The target is a glutathione transferase from Pseudomonadota.

Target sequence: MKLYKVALAPNPTKVMLYIAERAELGTDMGIEQVTVNTVKGHHKEPEHLIRNPFGTVPALELDDGTFIKESLAIIMFLEHKFPNKALITGTPEARGHAIDIERIVDLRIAGPMGGYGHATNSPLGYPADPERAESLKENMQTPLNHLEELLKDKRPLLTGDQISLADCTLQASLQFIRFVEADVLGDRPLLRAWDQRYRERPAAQAVLKW

Starting minibinder, 69 residues: SSRPLLSPSQVILAMMRNGPANVKLEKEEIKALLSIMGRAKTVDVDDPKQRDEALDEILHEFDLSLKDN

Computed backbone of the complex, before any changes:
Amino acid sequence: MKLYKVALAPNPTKVMLYIAERAELGTDMGIEQVTVNTVKGHHKEPEHLIRNPFGTVPALELDDGTFIKESLAIIMFLEHKFPNKALITGTPEARGHAIDIERIVDLRIAGPMGGYGHATNSPLGYPADPERAESLKENMQTPLNHLEELLKDKRPLLTGDQISLADCTLQASLQFIRFVEADVLGDRPLLRAWDQRYRERPAAQAVLKW
Amino acid sequence: SSRPLLSPSQVILAMMRNGPANVKLEKEEIKALLSIMGRAKTVDVDDPKQRDEALDEILHEFDLSLKDN
Repeated sequence: MKLYKVALAPNPTKVMLYIAERAELGTDMGIEQVTVNTVKGHHKEPEHLIRNPFGTVPALELDDGTFIKESLAIIMFLEHKFPNKALITGTPEARGHAIDIERIVDLRIAGPMGGYGHATNSPLGYPADPERAESLKENMQTPLNHLEELLKDKRPLLTGDQISLADCTLQASLQFIRFVEADVLGDRPLLRAWDQRYRERPAAQAVLKW
Repeated sequence: SSRPLLSPSQVILAMMRNGPANVKLEKEEIKALLSIMGRAKTVDVDDPKQRDEALDEILHEFDLSLKDN
């Protein structure tokens, strides 16, 4: 299998962090990683549009030559294909809560963080949009407070004692927000401590560039 | 003609937006970027070939494709 990816982008980084964490637990998935040079527009070329018609990364090429494009779908496929020491485990309730936290992070934090980064220090050179930036920052307060509250029971990671998909999703978006110098964590010392702890993990050191 | 020094992330963004050949960078900006990327001891910034190869490798690793045409 081949994963088409690029550094710093949140969705490919989420998948790369997941793969690295599984490798640290002893699961080698046999995935070759192939960089798509998005600075030169290779993600919009016909060769890549065959892999992903939306012209984005990631894209996972399966052994049968078909492609999975959504980062969560890629991870769920890998969870099912390599079930030993998978990250989404336990009772239906435990699995439900783990996925719930990941969807909250992705939809209510990572998505708005992307927009906030572009509204404050866009890598695409878009002019600043302070009104939009303030609105996005305001919308992130409740979900960020929710994560801060979860960490008050002194859990080391977002879902408890074990690495989870939500951890990968959040760290992938925090790398992007650090890169564009648009910190939104505010006075949330538990999330900042979590961020520091996660970045010290071998998987994070292997994948993160910023 | 004198501008404030770009931070390492601003250097990367400028190169991604304009291409590395189209961005005039100060030596101190290049050194700071190389330092944060862990390449300060392996790249001679005064050697144009080593410098340009290092910047191209770094840019390739930060390939976010942030241009929507």

The site is made mostly of loops. The target's Leu8, Pro123, Phe179 and Trp210 offer nonpolar surface, Glu181 and Lys209 carry charges, and the loop from Asn37 to Lys40 presents backbone and side-chain polar groups. All structures and binding effects here are computed, not measured, and may be mistaken.

The first variant changes the binder's tail loop: Asp63 to Gly, Leu64 to Met and Ser65 to Asp. Asp63 lies against target Asn37, Thr38 and Val39, Leu64 touches target Leu8, Ala9, Thr38 and Phe179, and Ser65 has no lasting partner. For this variant, the predicted strength of binding grows. The binder shifts, with Gly63 pairing backbone to backbone with Thr38 and Val39, Met64 resting on Val39 and Asp65 hydrogen bonding to Asn37. Glycine's flexibility may let the loops fit together, though no mutation is tested alone. This becomes the template, the design on which further mutations are made.

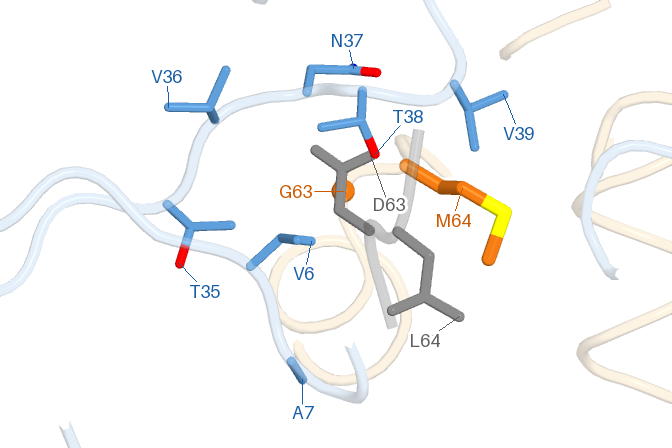
Asp63 to Gly and Leu64 to Met near target Asn37, Thr38 and Val39, with old side chains gray, new ones orange and target residues blue. In every panel, a dashed line is a polar contact in that particular model; only those that persist from model to model count as bonds in the text.

Phe62 to Gln replaces a ring in the binder's third helix that contacts target Ala7, Leu8, Lys209 and Trp210. With this mutation, the modelled hold on the target loosens. The pose moves, and Gln62 makes only a hydrogen bond to Trp210, probably poor compensation for the ring's broad nonpolar contact.

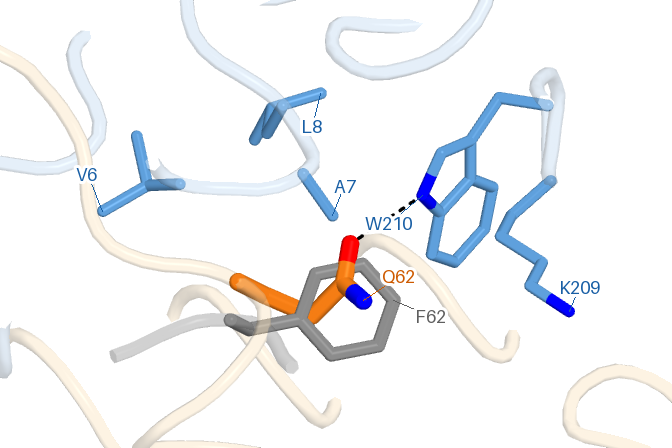
Phe62 to Gln among target Ala7, Leu8, Lys209 and Trp210.

Gly63 to Gln adds a side chain where the binder's backbone pairs with target Thr38 and Val39. This form is predicted to perform worse than the template. Its placement is uncertain, but the close approach of the loops may leave little room for a side chain.

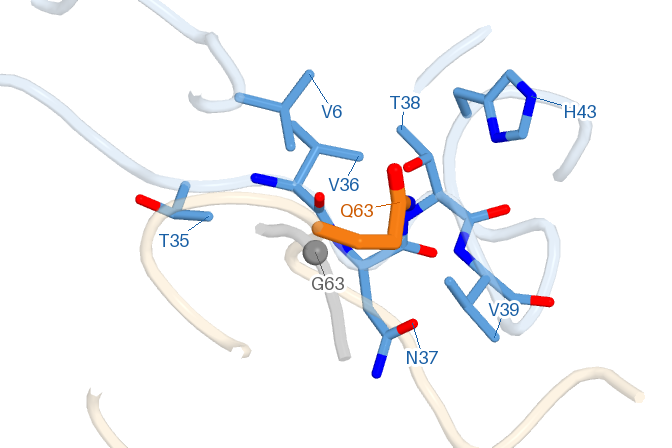
Gly63 to Gln, laid onto the template's pose, near target Asn37, Thr38 and Val39.

Ser9 to Ile alters the binder's first helix, where serine touches target Phe179, Glu181 and Trp210, hydrogen bonding to Trp210 and the Phe179 backbone. The computed strength of binding persists. Ile9 lies against both rings, and the hydrogen bond to Glu181 passes from binder Ser7 to Gln10. Gains and losses may cancel, and the template keeps serine.

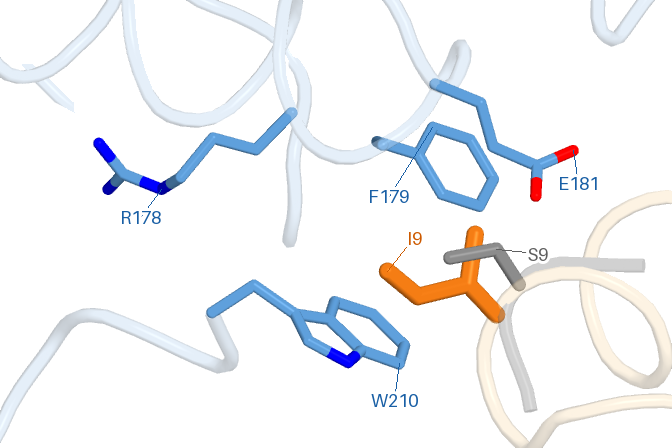
Ser9 to Ile beside target Phe179, Glu181 and Trp210.

Gln10 to Asn shortens a binder side chain that only grazes target Glu181. The predicted hold is essentially unchanged. Asn10 hydrogen bonds to Glu181, perhaps offset by lost contacts with target Lys209 and Trp210 elsewhere. Gln10 stays.

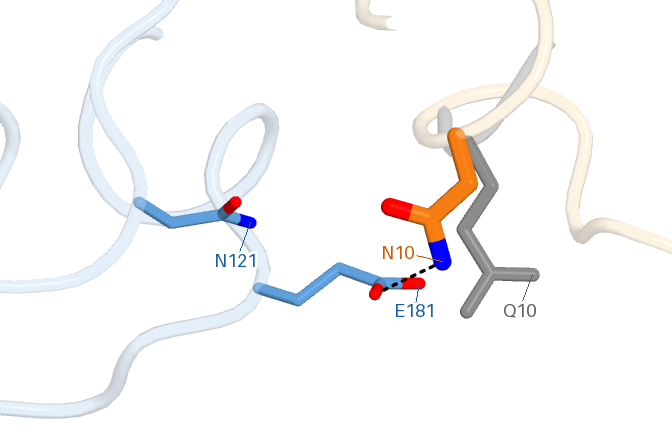
Gln10 to Asn near target Asn121 and Glu181.

Leu13 to Val, Met16 to Phe and Arg17 to Glu come together in the first helix. Leu13 touches target Pro123 and Phe179, Met16 also meets Phe179, and Arg17 hydrogen bonds to target Asn121 and Ser122. This form is expected to perform worse than the template. No reliable pose emerges, so contacts cannot explain the result.

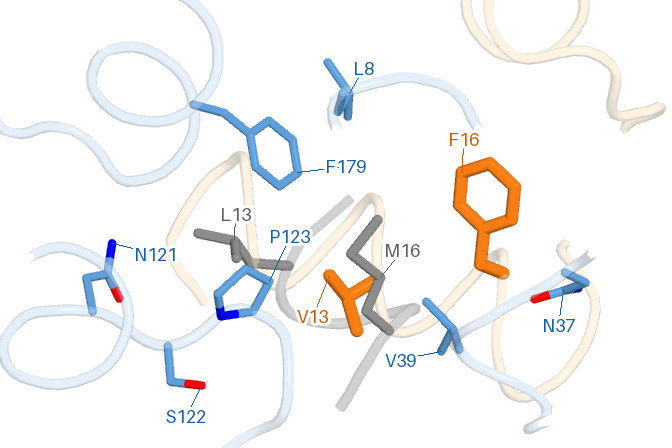
Leu13 to Val and Met16 to Phe with target Val39, Pro123 and Phe179.

Another variant combines His60 to Arg, Glu61 to Val and Met64 to Gln. His60 touches target Thr35, Glu61 pairs with the backbone of target Ala7 and forms a salt bridge with Lys209, and Met64 touches target Val39. The predicted strength of binding shrinks. In a shifted pose, Arg60 has no stable partner, Val61 leans on Lys209 and Gln64 hydrogen bonds to target Asn37. The missing salt bridge is one plausible cause among several.

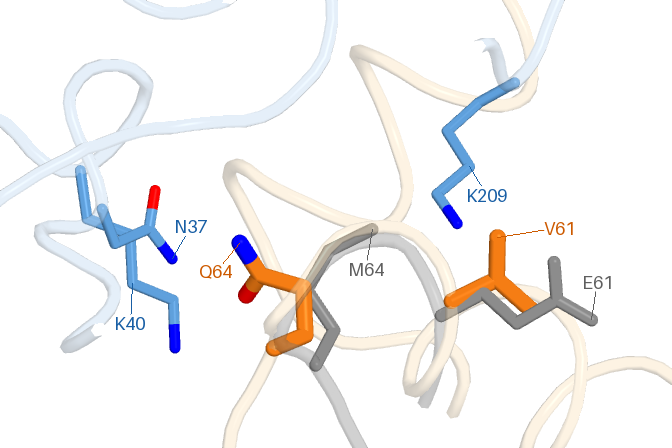
Glu61 to Val and Met64 to Gln near target Asn37 and Lys209, with the old binder laid onto the new pose.

Ser9 to Val, Ile12 to Val and Leu33 to Tyr surround the target's aromatic pair. Binder Ser9 and Ile12 contact both Phe179 and Trp210, while Leu33 just brushes Trp210. With these mutations, the computed hold loosens. The valines still reach both rings, but Tyr33 makes no lasting contact. Hydrogen bonds from binder Ser7 and Ser9 vanish and binder Pro8 and Ile36 leave Trp210, which together may account for the decline.

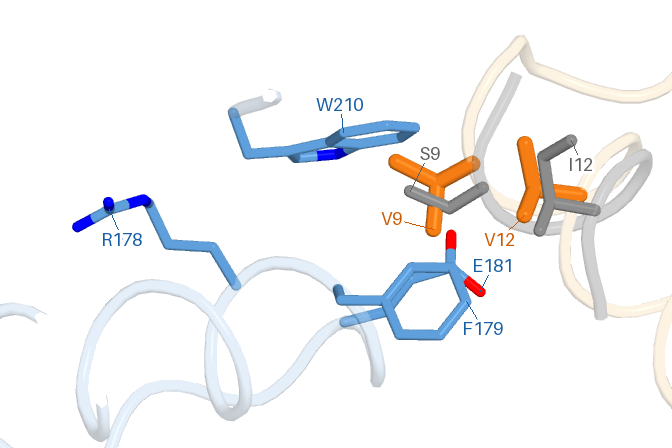
Ser9 to Val and Ile12 to Val beside target Phe179, Glu181 and Trp210.

Ile36 to His changes a residue in the binder's second helix that rests on target Trp210. This form is predicted to perform far better than the template. His36 keeps that contact and hydrogen bonds to the backbone of target Lys209. Binder Ser9 trades its bond to the target's Phe179 backbone for one to Glu181, which binder Gln10 also engages. Histidine probably suits this spot because its flat ring can both pack and hydrogen bond. The variant becomes the template.

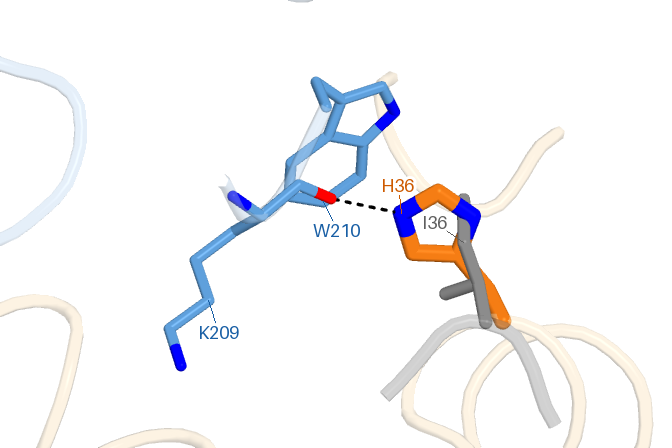
Ile36 to His beside target Lys209 and Trp210.

Ser7 to Thr adds a methyl group to a binder loop residue that hydrogen bonds to target Glu181. The modelled strength of binding persists. Thr7 makes the same bond, suggesting that the hydroxyl is what matters. Ser7 stays.

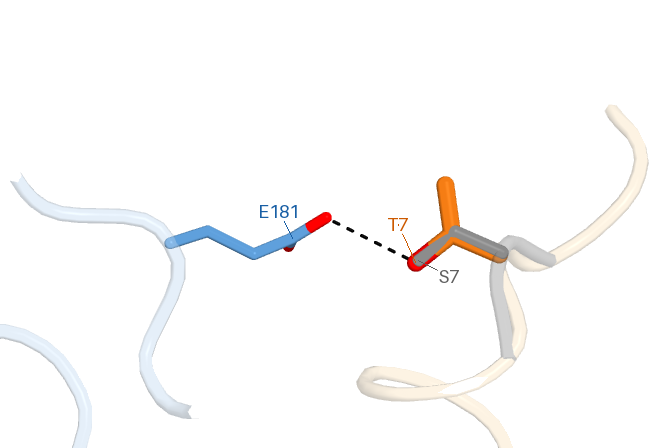
Ser7 to Thr beside target Glu181.

Ser9 to Ile returns on the His36 template, where serine touches target Phe179 and Trp210 and hydrogen bonds to Glu181. With this mutation, the predicted hold loosens. Ile9 touches all of them but cannot make that bond, and binder Ser7 loses its own bond to Glu181. A swap that was neutral earlier may cost more now that serine has a charged partner.

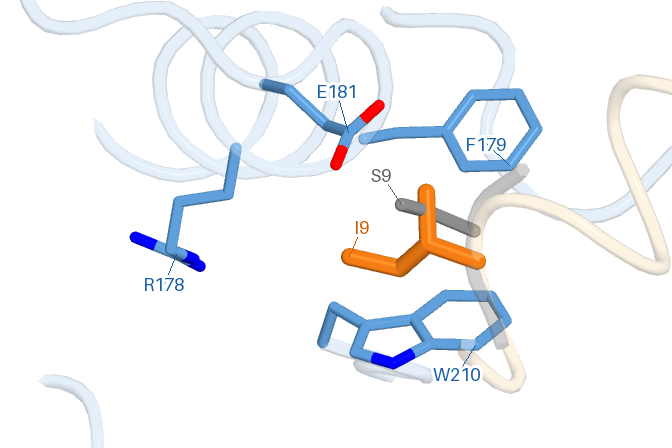
Ser9 to Ile with target Arg178, Phe179, Glu181 and Trp210.

Ser9 to Met, Phe62 to Gln and Asp68 to Tyr span the interface. Ser9 bonds to target Glu181, Phe62 sits among target Ala7, Leu8, Lys209 and Trp210, and Asp68 has a hydrogen bond to target Asn37 and a salt bridge with Lys40. The expected strength of binding shrinks sharply. The binder cannot be placed with confidence. Gln62 was unfavorable alone and probably contributes, but the shares are unknown.

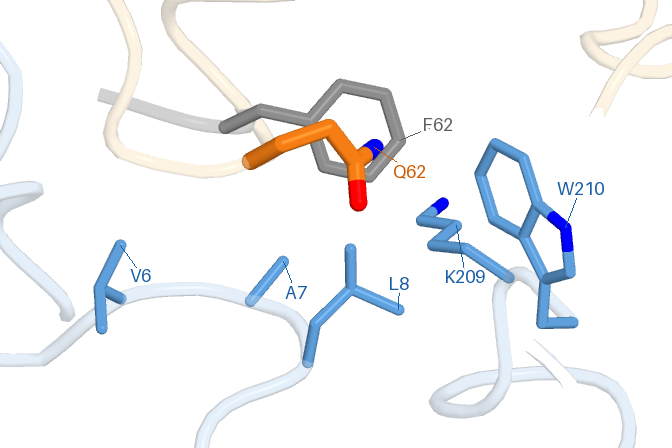
Phe62 to Gln with target Ala7, Leu8, Lys209 and Trp210.

Ile12 to Leu, Glu57 to Asp and Glu61 to Lys follow. Ile12 touches target Phe179 and Trp210, Glu57 has no regular partner, and Glu61 engages target Ala7 and Lys209. With these mutations, the modelled hold loosens greatly. Leu12 keeps both rings, Asp57 remains unengaged, and Lys61 keeps the backbone bond but loses the salt bridge. Repulsion from Lys209 is a likely cause, although the charge reversal is not isolated.

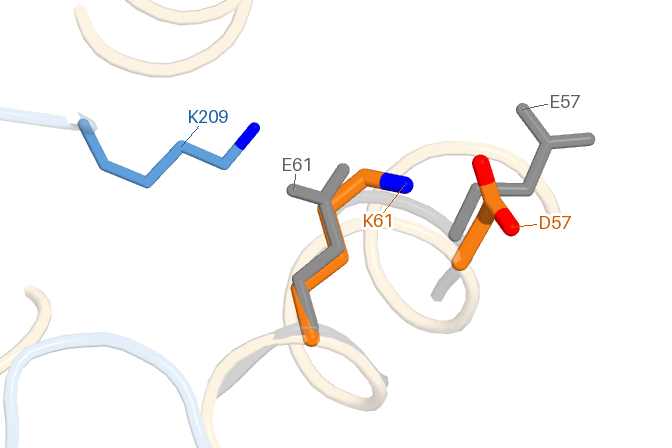
Glu61 to Lys and Glu57 to Asp with target Lys209.

Glu61 to Trp changes only the binder's partner for target Ala7 and Lys209. This form is computed to perform worse than the template. Trp61 retains the backbone bond and lies against Lys209, but packing apparently cannot replace an opposite charge.

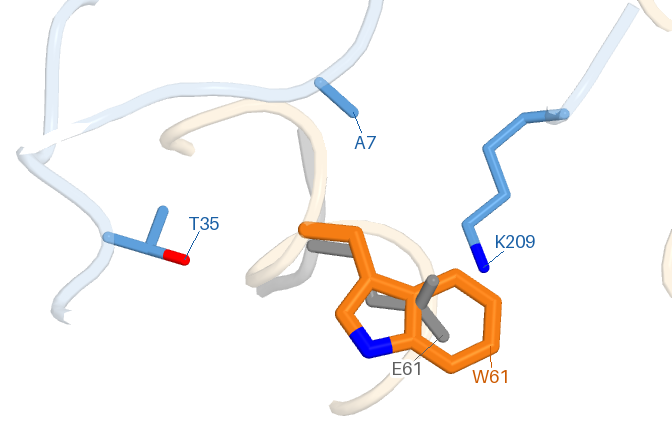
Glu61 to Trp near target Ala7, Thr35 and Lys209.

Leu13 to Met alters a first-helix residue touching target Pro123 and Phe179. For this variant, the predicted strength of binding grows. Met13 keeps both contacts and also reaches target Asn121 and Val180, while binder Ser9 regains its bond to the Phe179 backbone. The longer, unbranched side chain probably fills this space more fully, and the mutation is kept.

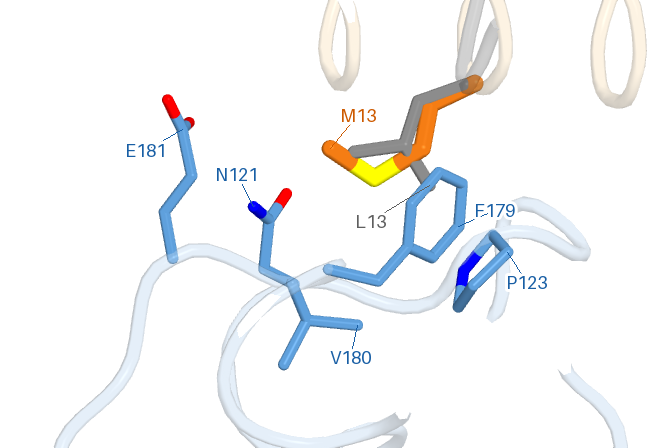
Leu13 to Met among target Asn121, Pro123, Phe179 and Val180.

The best design carries Gly63, Met64, Asp65, His36 and Met13. It is predicted to bind far better than the start, with a confidently modelled interface.

Final sequence: SSRPLLSPSQVIMAMMRNGPANVKLEKEEIKALLSHMGRAKTVDVDDPKQRDEALDEILHEFGMDLKDN

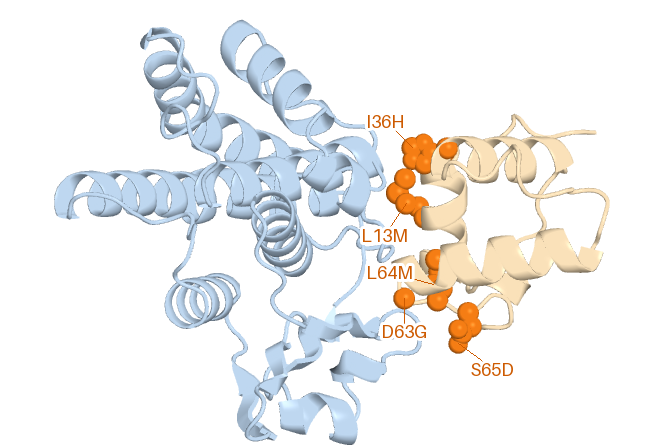
The final complex, with the target pale blue, the binder pale orange and side chains that differ from the start as orange spheres.

The predictions favor a binder that covers target Phe179 and Trp210 and satisfies the polar groups around them. Nonpolar contact comes from an aromatic ring at binder position 62, a long, flexible methionine at 13, and Ile12 and Met16. Histidine at 36 combines packing with a bond to the target's backbone. Small hydroxyl side chains at 7 and 9 suit target Glu181, as does either amide at 10, and an acid at 61 suits target Lys209. The favored tail has glycine at 63 against the target's backbone, followed by Met64, Asp65 and Asp68, though those three and Arg17 were changed only in combinations.

The predictions argue against glutamine at 62 or 63, against removing or reversing the charge at 61, and against a nonpolar residue at 9 once serine there bonds to target Glu181.